# Minibinder design against a Chryseobacterium AraC family transcriptional regulator

Target sequence: MDAHLHIDHKNDPKEHLESVSLVNRFTVILQRDYKTEKKVSHYADQLRVSSRKLTDMTEFVYGKSAKQMIIEKVTFECEKAIKFSSKTLSEIAFDLGFKDEGNFSNFVKKHSGKKPSDMREIAGKI

Starting minibinder: SKKKKELKRMIHKFFEILMVKGLLALFLRVQKAESEEEKERLRNAMFYYQSNMNDLEWDAEQALEGGDFEKVVEILKEALKDFIAVVEN

Folding the sequences together gives this model.
Amino acid sequence: MDAHLHIDHKNDPKEHLESVSLVNRFTVILQRDYKTEKKVSHYADQLRVSSRKLTDMTEFVYGKSAKQMIIEKVTFECEKAIKFSSKTLSEIAFDLGFKDEGNFSNFVKKHSGKKPSDMREIAGKI
Amino acid sequence: SKKKKELKRMIHKFFEILMVKGLLALFLRVQKAESEEEKERLRNAMFYYQSNMNDLEWDAEQALEGGDFEKVVEILKEALKDFIAVVEN
């Protein structure tokens, strides 16, 4: 396999550590800010890198763009709130930074494949 | 207090080290994986590990704020156990 003949020292352990460290810092900021900041540019700015560099690093480490990682974090938190809190869907939408319940419901349906009301009805069994 | 502030710094450093080293260990397995299915499983493990460590760090800081030092130690031991499981498997 000729790919090994063209591999230089770009993938050395030092580069791997730097990539993992940057992506770790991204996830720390994401944990802090995901409710109010859903744009890649916010996180890239906090890390003092371009959005392109941030996405290159998240793709290298996680196989996912920075945007995908933000969407997955927000989706996870939406599902958790729907299933395990007593808040109304409107209250959850507001708490997680959506314009209104419609915007929230569309987001959840798109990224979870189920309506929020359907998730809550199922979670309410037993 | 000055002592509580120093302990909080130590807790943060502890979790930062475990996070970066644990994620690196899993990432090196991703690099060696022979199938996309195995890479995806490992990347999901990275996501779970990261999420769990962030939750444990939050819990440890809350226990420290409440003066429950025995709970802090218990949480750090659990974090270390989870880290060892990642780096040894």
């Amino acid at each position: 396999m000729d790919a090994h003949l063209h591999i230089d020292h770009k993938n050395d352990p030092k580069e791997h550590l730097e990539s993992v460290s940057l992506v770790n810092r991204f996830t720390v900021i994401l944990q802090r800010d995901y409710k109010t900041e859903k744009k890649v540019s916010h996180y890239a700015d906090q890390l003092r890198v371009s959005s392109r560099k941030l996405t290159d690093m998240t793709e290298f480490v996680y196989g996912k763009s920075a945007k995908q990682m933000i969407i997955e974090k927000v989706t996870f938190e939406c599902e958790k709130a729907i299933k395990f809190s007593s808040k109304t869907l409107s209250e959850i939408a507001f708490d997680l930074g959506f314009k209104d319940e419609g915007n929230f419901s569309n987001f959840v349906k798109k990224h979870s494949g189920k309506k929020p009301s359907d998730m809550r009805e199922i979670a309410g069994k037993i | 207090s000055k002592k509580k502030k120093e302990l909080k710094r130590m807790i943060h450093k502890f979790f930062e080290i475990l996070m970066v080293k644990g994620l690196l260990a899993l990432f090196l397995r991703v690099q060696k994986a022979e199938s996309e299915e195995e890479k995806e499983r490992l990347r999901n493990a990275m996501f779970y590990y990261q999420s769990n460590m962030n939750d444990l760090e939050w819990d440890a800081e809350q226990a420290l704020e409440g003066g429950d030092f025995e709970k802090v130690v218990e949480i750090l031991k659990e974090a270390l156990k989870d880290f060892i499981a990642v780096v040894e498997n």

All structures and binding outcomes described here were computed, not measured.

## Round 1

L23F+L24V heavily underperformed the starting design in silico. On the binder's first helix, Leu23 had rested against target Val20, and Leu24 against target His16 and Leu17. The variant could not be placed reliably. A bulky ring and a shorter, branched side chain may have spoiled the fit, but their effects were not separated.

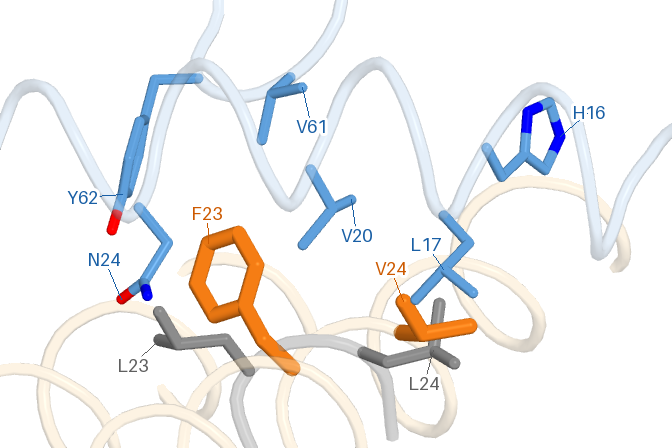
L23F+L24V near target His16, Leu17, Val20 and Asn24, with old side chains gray, new ones orange and target residues blue. These views use one predicted model apiece and draw its polar contacts as dashes; the text goes by what most predictions agree on, which may be fewer bonds.

## Round 2

F27H left predicted binding essentially unchanged, and the incumbent stayed. Like Phe27, the histidine nestled against target His16, Val20, Phe60 and Val61, and it added a hydrogen bond to His16. Binder Gln31 also gained contact with His16. These additions may have offset the ring's lower hydrophobicity.

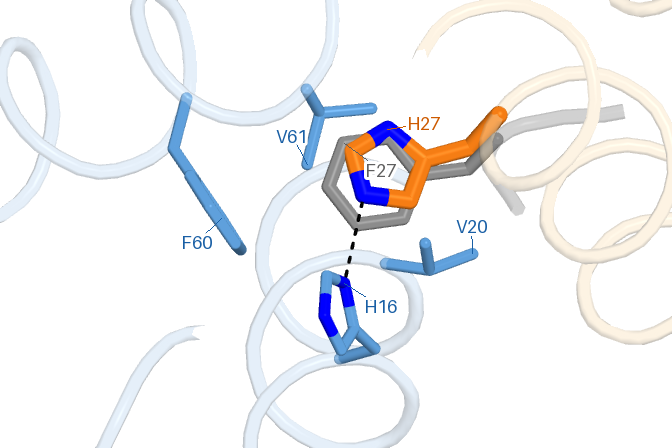
F27H among target His16, Val20, Phe60 and Val61.

## Round 3

M19N+M46I was computed to be unfavorable. Binder Met19 had touched target Asn24, while Met46, on the second helix, had lain against target Tyr62. No dependable binding arrangement emerged for the variant. Both replacements have less reach than methionine, so either could have weakened its contact.

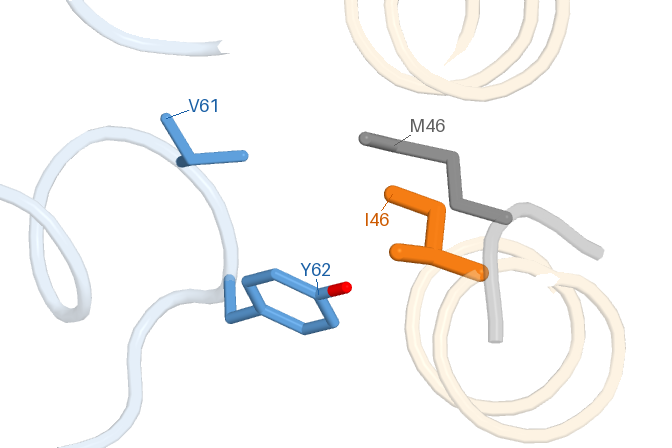
M46I beside target Val61 and Tyr62.

## Round 4

With M19Q+E40W, predicted binding was greatly improved, and this design became the incumbent. Gln19 kept methionine's contact with target Asn24, offering a polar amide to a polar partner. Binder Glu40 had only grazed target Lys64, and Trp40 made no consistent contact. Elsewhere, binder Leu23 reached Asn24, and binder Arg43 gained hydrogen bonds to the backbone of target Phe60 and Val61. The helices may have seated better, though neither change could be credited alone.

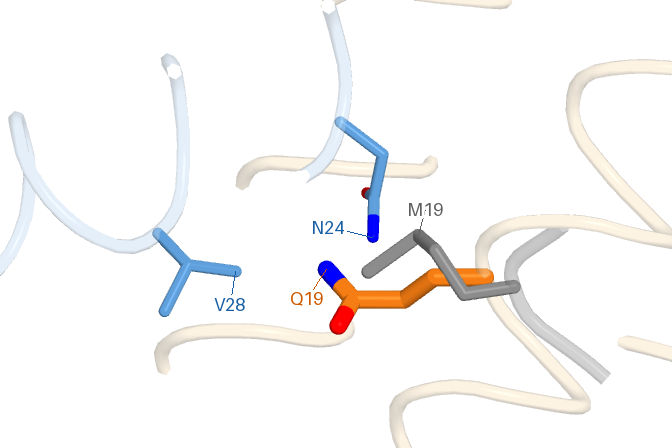
M19Q beside target Asn24 and Val28.

## Round 5

R43L was predicted to impair binding severely. Binder Arg43 had lain against target Tyr62 while hydrogen-bonding to the backbone of Phe60 and Val61, at the end of a target helix. Leucine's side chain cannot donate such bonds, which probably explains why the complex became uncertain.

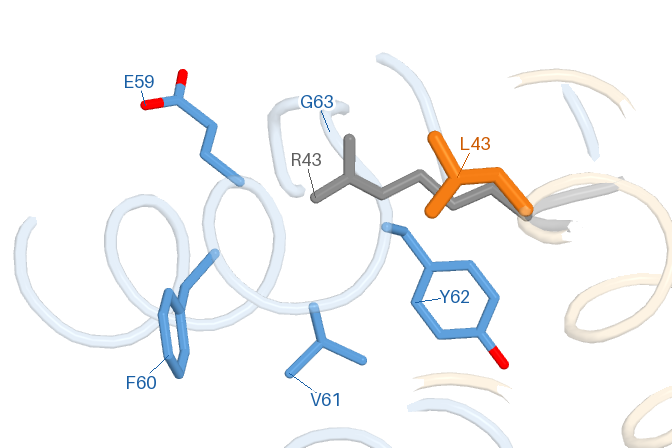
R43L near target Phe60, Val61 and Tyr62, with the variant laid onto the earlier design's pose.

## Round 6

The calculation strongly disfavored L24D+D55N. Binder Leu24 had covered target His16, Leu17 and Val20, and binder Asp55 had formed a salt bridge with target Lys80, despite the nearby negative charge of Glu77. The variant found no convincing placement. Putting a charge on a largely nonpolar patch and neutralizing the salt bridge were both plausible costs.

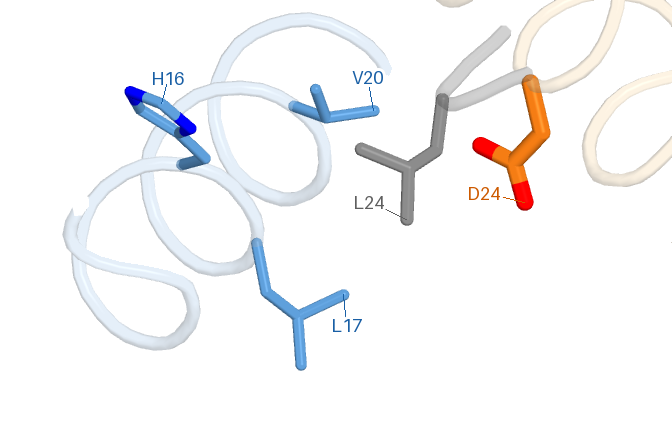
L24D facing target His16, Leu17 and Val20.

## Round 7

L23F+Q50K sharply reduced predicted binding. Binder Leu23 had been touching target Asn24, and binder Gln50 had leaned on and hydrogen-bonded to target Thr27. The variant's position was unresolved. Phe23 had also featured in round 1, which made crowding by its ring a suspect, but trading a neutral amide for charged lysine could also have mattered.

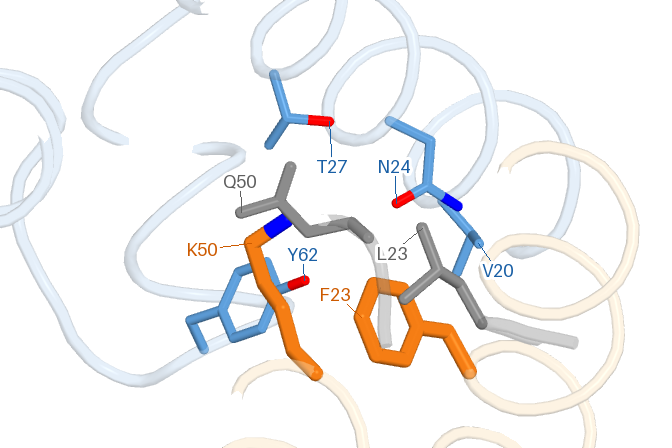
L23F+Q50K near target Val20, Asn24, Thr27 and Tyr62.

## Round 8

V20A+F47M underperformed the incumbent by a wide margin in silico. Binder Val20 had pressed against target Asn24, whereas alanine only brushed target Leu17, Val20 and Ser21. Binder Phe47 had contacted target Glu72 and Phe76, but methionine met Tyr62 instead. Binder Asn54 also lost target Gln31. Less bulk on one helix and a missing aromatic contact on the other may both have loosened the interface.

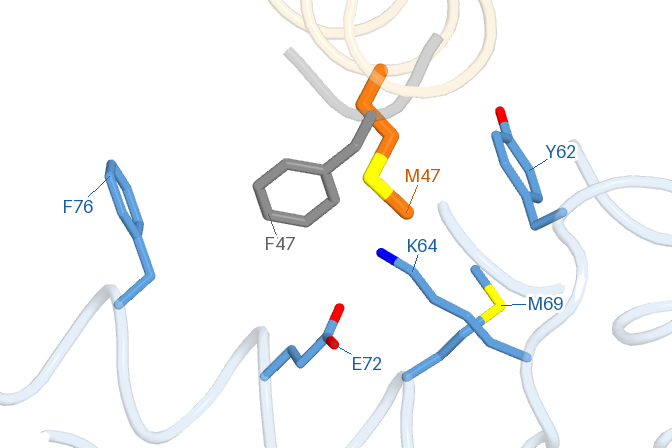
F47M near target Tyr62, Glu72 and Phe76.

## Round 9

M46G was computed to be highly unfavorable. The binder's methionine contact with target Tyr62 gave way to a hydrogen bond from the glycine backbone. Binder Gln50 gained hydrogen bonds to target Asn24 and Tyr62, but Arg43 lost its bonds to the backbone of target Phe60 and Val61. The new polar contacts apparently could not repay these losses, and glycine also tends to destabilize helices.

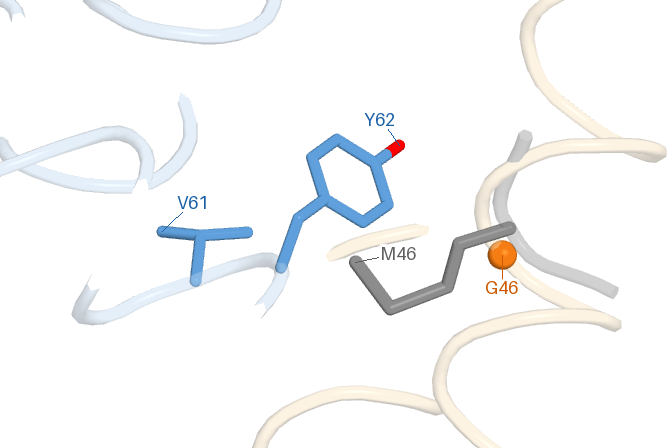
M46G beside target Val61 and Tyr62.

## Round 10

For F27M+F47L, predicted binding was greatly reduced. The pair removed the binder rings that met target His16, Val20, Phe60 and Val61 on one side and Glu72 and Phe76 on the other. No trustworthy complex remained. Both replacements were hydrophobic, suggesting that a flat ring mattered at one or both positions.

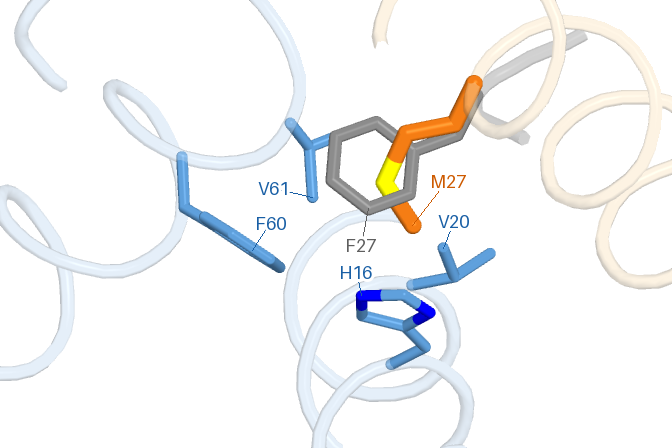
F27M among target His16, Val20, Phe60 and Val61.

## Round 11

Q19K made no appreciable difference to predicted binding and was not kept. Lysine touched target Asn24 as glutamine had, although binder Leu23 lost its contact there. A long, flexible side chain seemed sufficient at position 19, even with a positive charge.

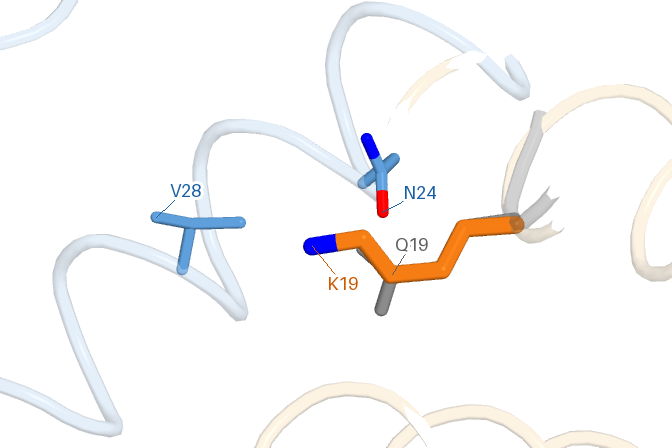
Q19K beside target Asn24 and Val28.

## Round 12

Q31R+S51N outperformed the incumbent in silico and replaced it. On the first helix, binder Gln31 had only skimmed target Lys10, His16 and Phe60. The longer arginine lay against Lys10 and Phe60 and hydrogen-bonded to the backbone of Lys10, in a target loop. On the second helix, Ser51 had scarcely reached target Phe76, whereas asparagine contacted it and hydrogen-bonded to target Lys73. Both marginal contacts became firmer, so either could have contributed.

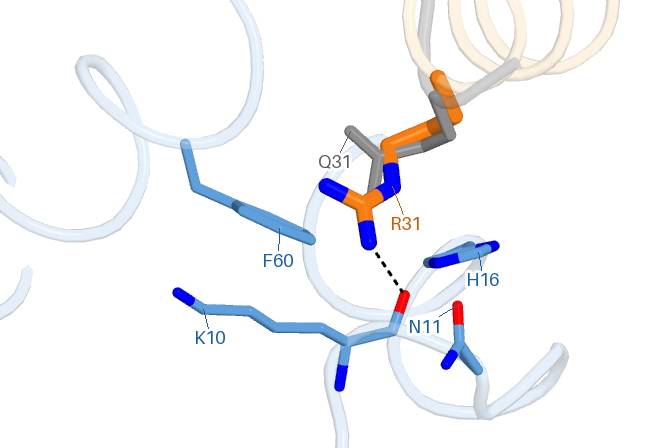
Q31R near target Lys10, Asn11, His16 and Phe60.

## Round 13

Predicted binding was about the same with D55E, so the incumbent kept Asp55. Glutamate preserved the salt bridge to target Lys80 but also lay close to the like-charged target Glu77. The extra length appeared to offer no net advantage.

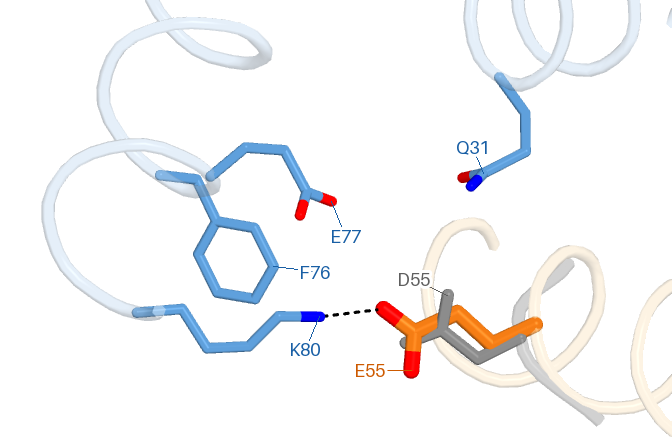
D55E near target Phe76, Glu77 and Lys80.

## Round 14

L28M+N51Q was computed to be neutral and was not carried forward. Binder Met28 extended leucine's contact with target His16 to Asn11 and Pro13, while Gln51 retained asparagine's contacts with target Lys73 and Phe76. However, binder Arg31 lost its backbone hydrogen bond to target Lys10 and sat near that residue's positive charge, and binder Gln50 lost its bond to target Thr27. Gains and losses may have cancelled.

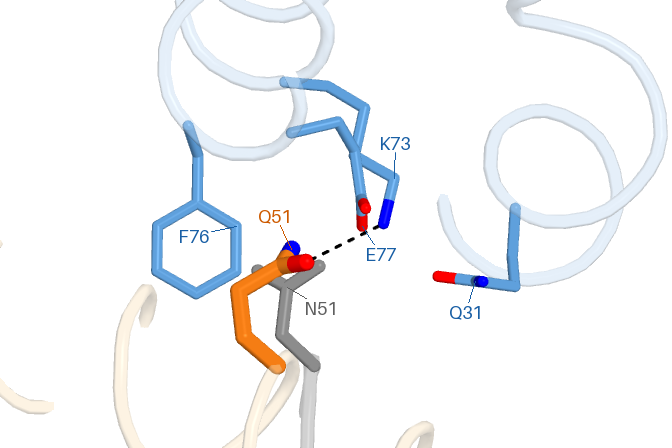
N51Q near target Lys73, Phe76 and Glu77.

## Round 15

N51R was disfavored by the calculation. Arginine still touched target Phe76 but lost the hydrogen bond to Lys73, plausibly because it cannot accept one from lysine as an amide can. Binder Arg43 gained contact with target Gly63 but lost its bond to the Tyr62 backbone. Binder Phe47 also parted from Phe76, and Gln50 no longer hydrogen-bonded to target Thr27.

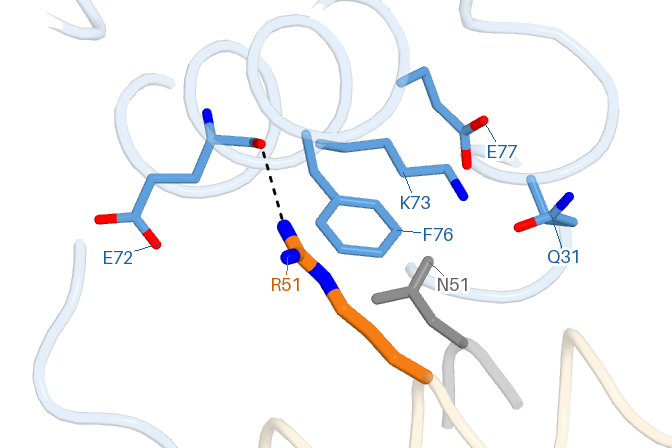
N51R near target Glu72, Lys73, Phe76 and Glu77.

## Round 16

F27Y+R43L was predicted to impair binding greatly. It added a hydroxyl to the binder ring facing target His16, Val20, Phe60 and Val61, and removed the arginine that bonded to the backbone of Phe60, Val61 and Tyr62. The resulting complex was ill-defined. R43L alone had been similarly damaging in round 5, so little could be concluded about tyrosine.

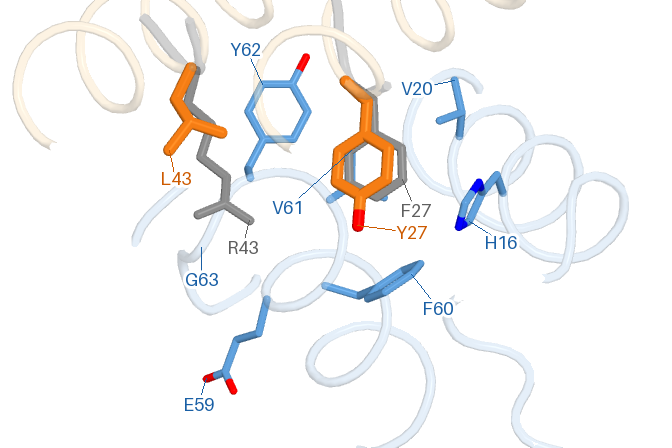
F27Y+R43L near target His16, Val20, Phe60, Val61 and Tyr62, with the variant laid onto the earlier design's pose.

## Round 17

Q19D+R31E underperformed badly in silico. Binder Asp19 still touched target Asn24 but lacked the hydrogen bond that Gln19 made in the incumbent, and binder Leu23 lost contact with Asn24. Glu31 hydrogen-bonded to target His16, giving up arginine's contacts with Lys10 and Phe60. An ionized carboxylate cannot donate hydrogen bonds, which may have counted against both changes.

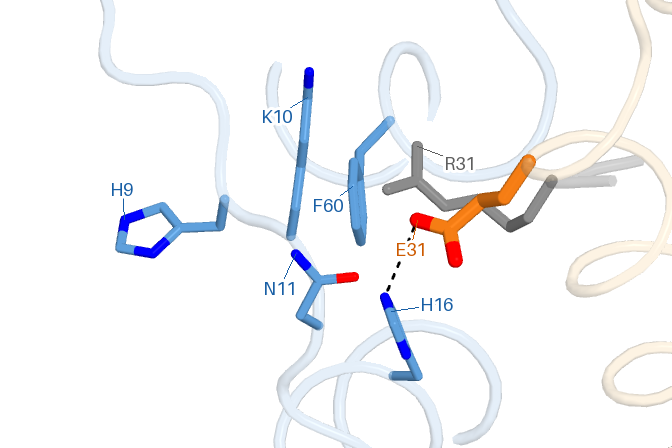
R31E near target Lys10, Asn11, His16 and Phe60.

## Round 18

W58M improved predicted binding and was kept. On the binder's second helix, Trp58 had made no lasting contact with the target, while methionine settled against target Gln31. Its slimmer, flexible side chain probably fitted where the rigid indole did not.

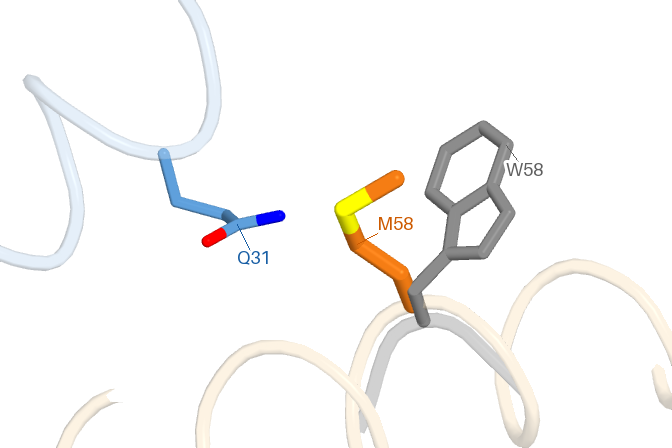
W58M beside target Gln31.

## What the predictions favor

The best design carried M19Q+E40W, Q31R+S51N and W58M. It far outperformed the starting design in silico, and its interface was modelled with confidence.

Final minibinder: SKKKKELKRMIHKFFEILQVKGLLALFLRVRKAESEEEKWRLRNAMFYYQNNMNDLEMDAEQALEGGDFEKVVEILKEALKDFIAVVEN

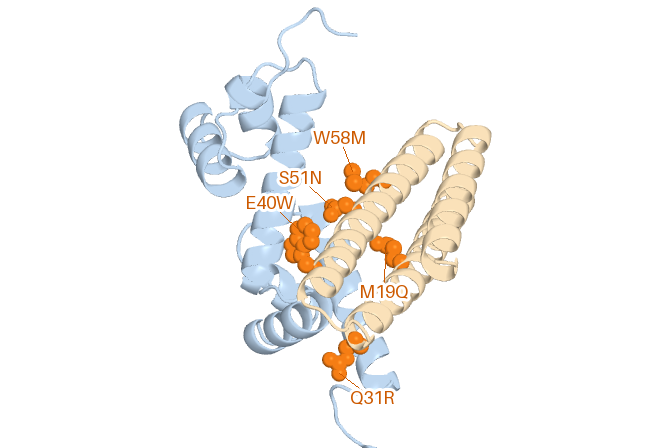
The final complex, with the target pale blue, the binder pale orange and side chains that differ from the start as orange spheres.

On the binder's first helix, the predictions favor nonpolar Leu24 and a ring at 27, phenylalanine or histidine, over the patch formed by target His16, Leu17, Val20, Phe60 and Val61. Target Asn24 is served by binder Val20, Leu23 and a long side chain at 19, glutamine or lysine. Binder Arg31 reaches the target loop at Lys10 and Asn11.

On the second helix, the clearest evidence supports Arg43, bonding to the backbone of target Phe60 and Val61, and Met46, covering target Tyr62. Binder Phe47 meets target Phe76, and Gln50 bonds to target Thr27. The predictions also favor an amide at 51 for target Lys73 and methionine at 58 for target Gln31, while either acid at 55 pairs with target Lys80.

The single changes to avoid, by these predictions, are leucine at 43, glycine at 46 and arginine at 51. Shorter side chains at 19, 20 or 24, phenylalanine at 23, lysine at 50, glutamate at 31, asparagine at 55 and loss of the rings at 27 or 47 also look risky, although each was disfavored only as part of a pair.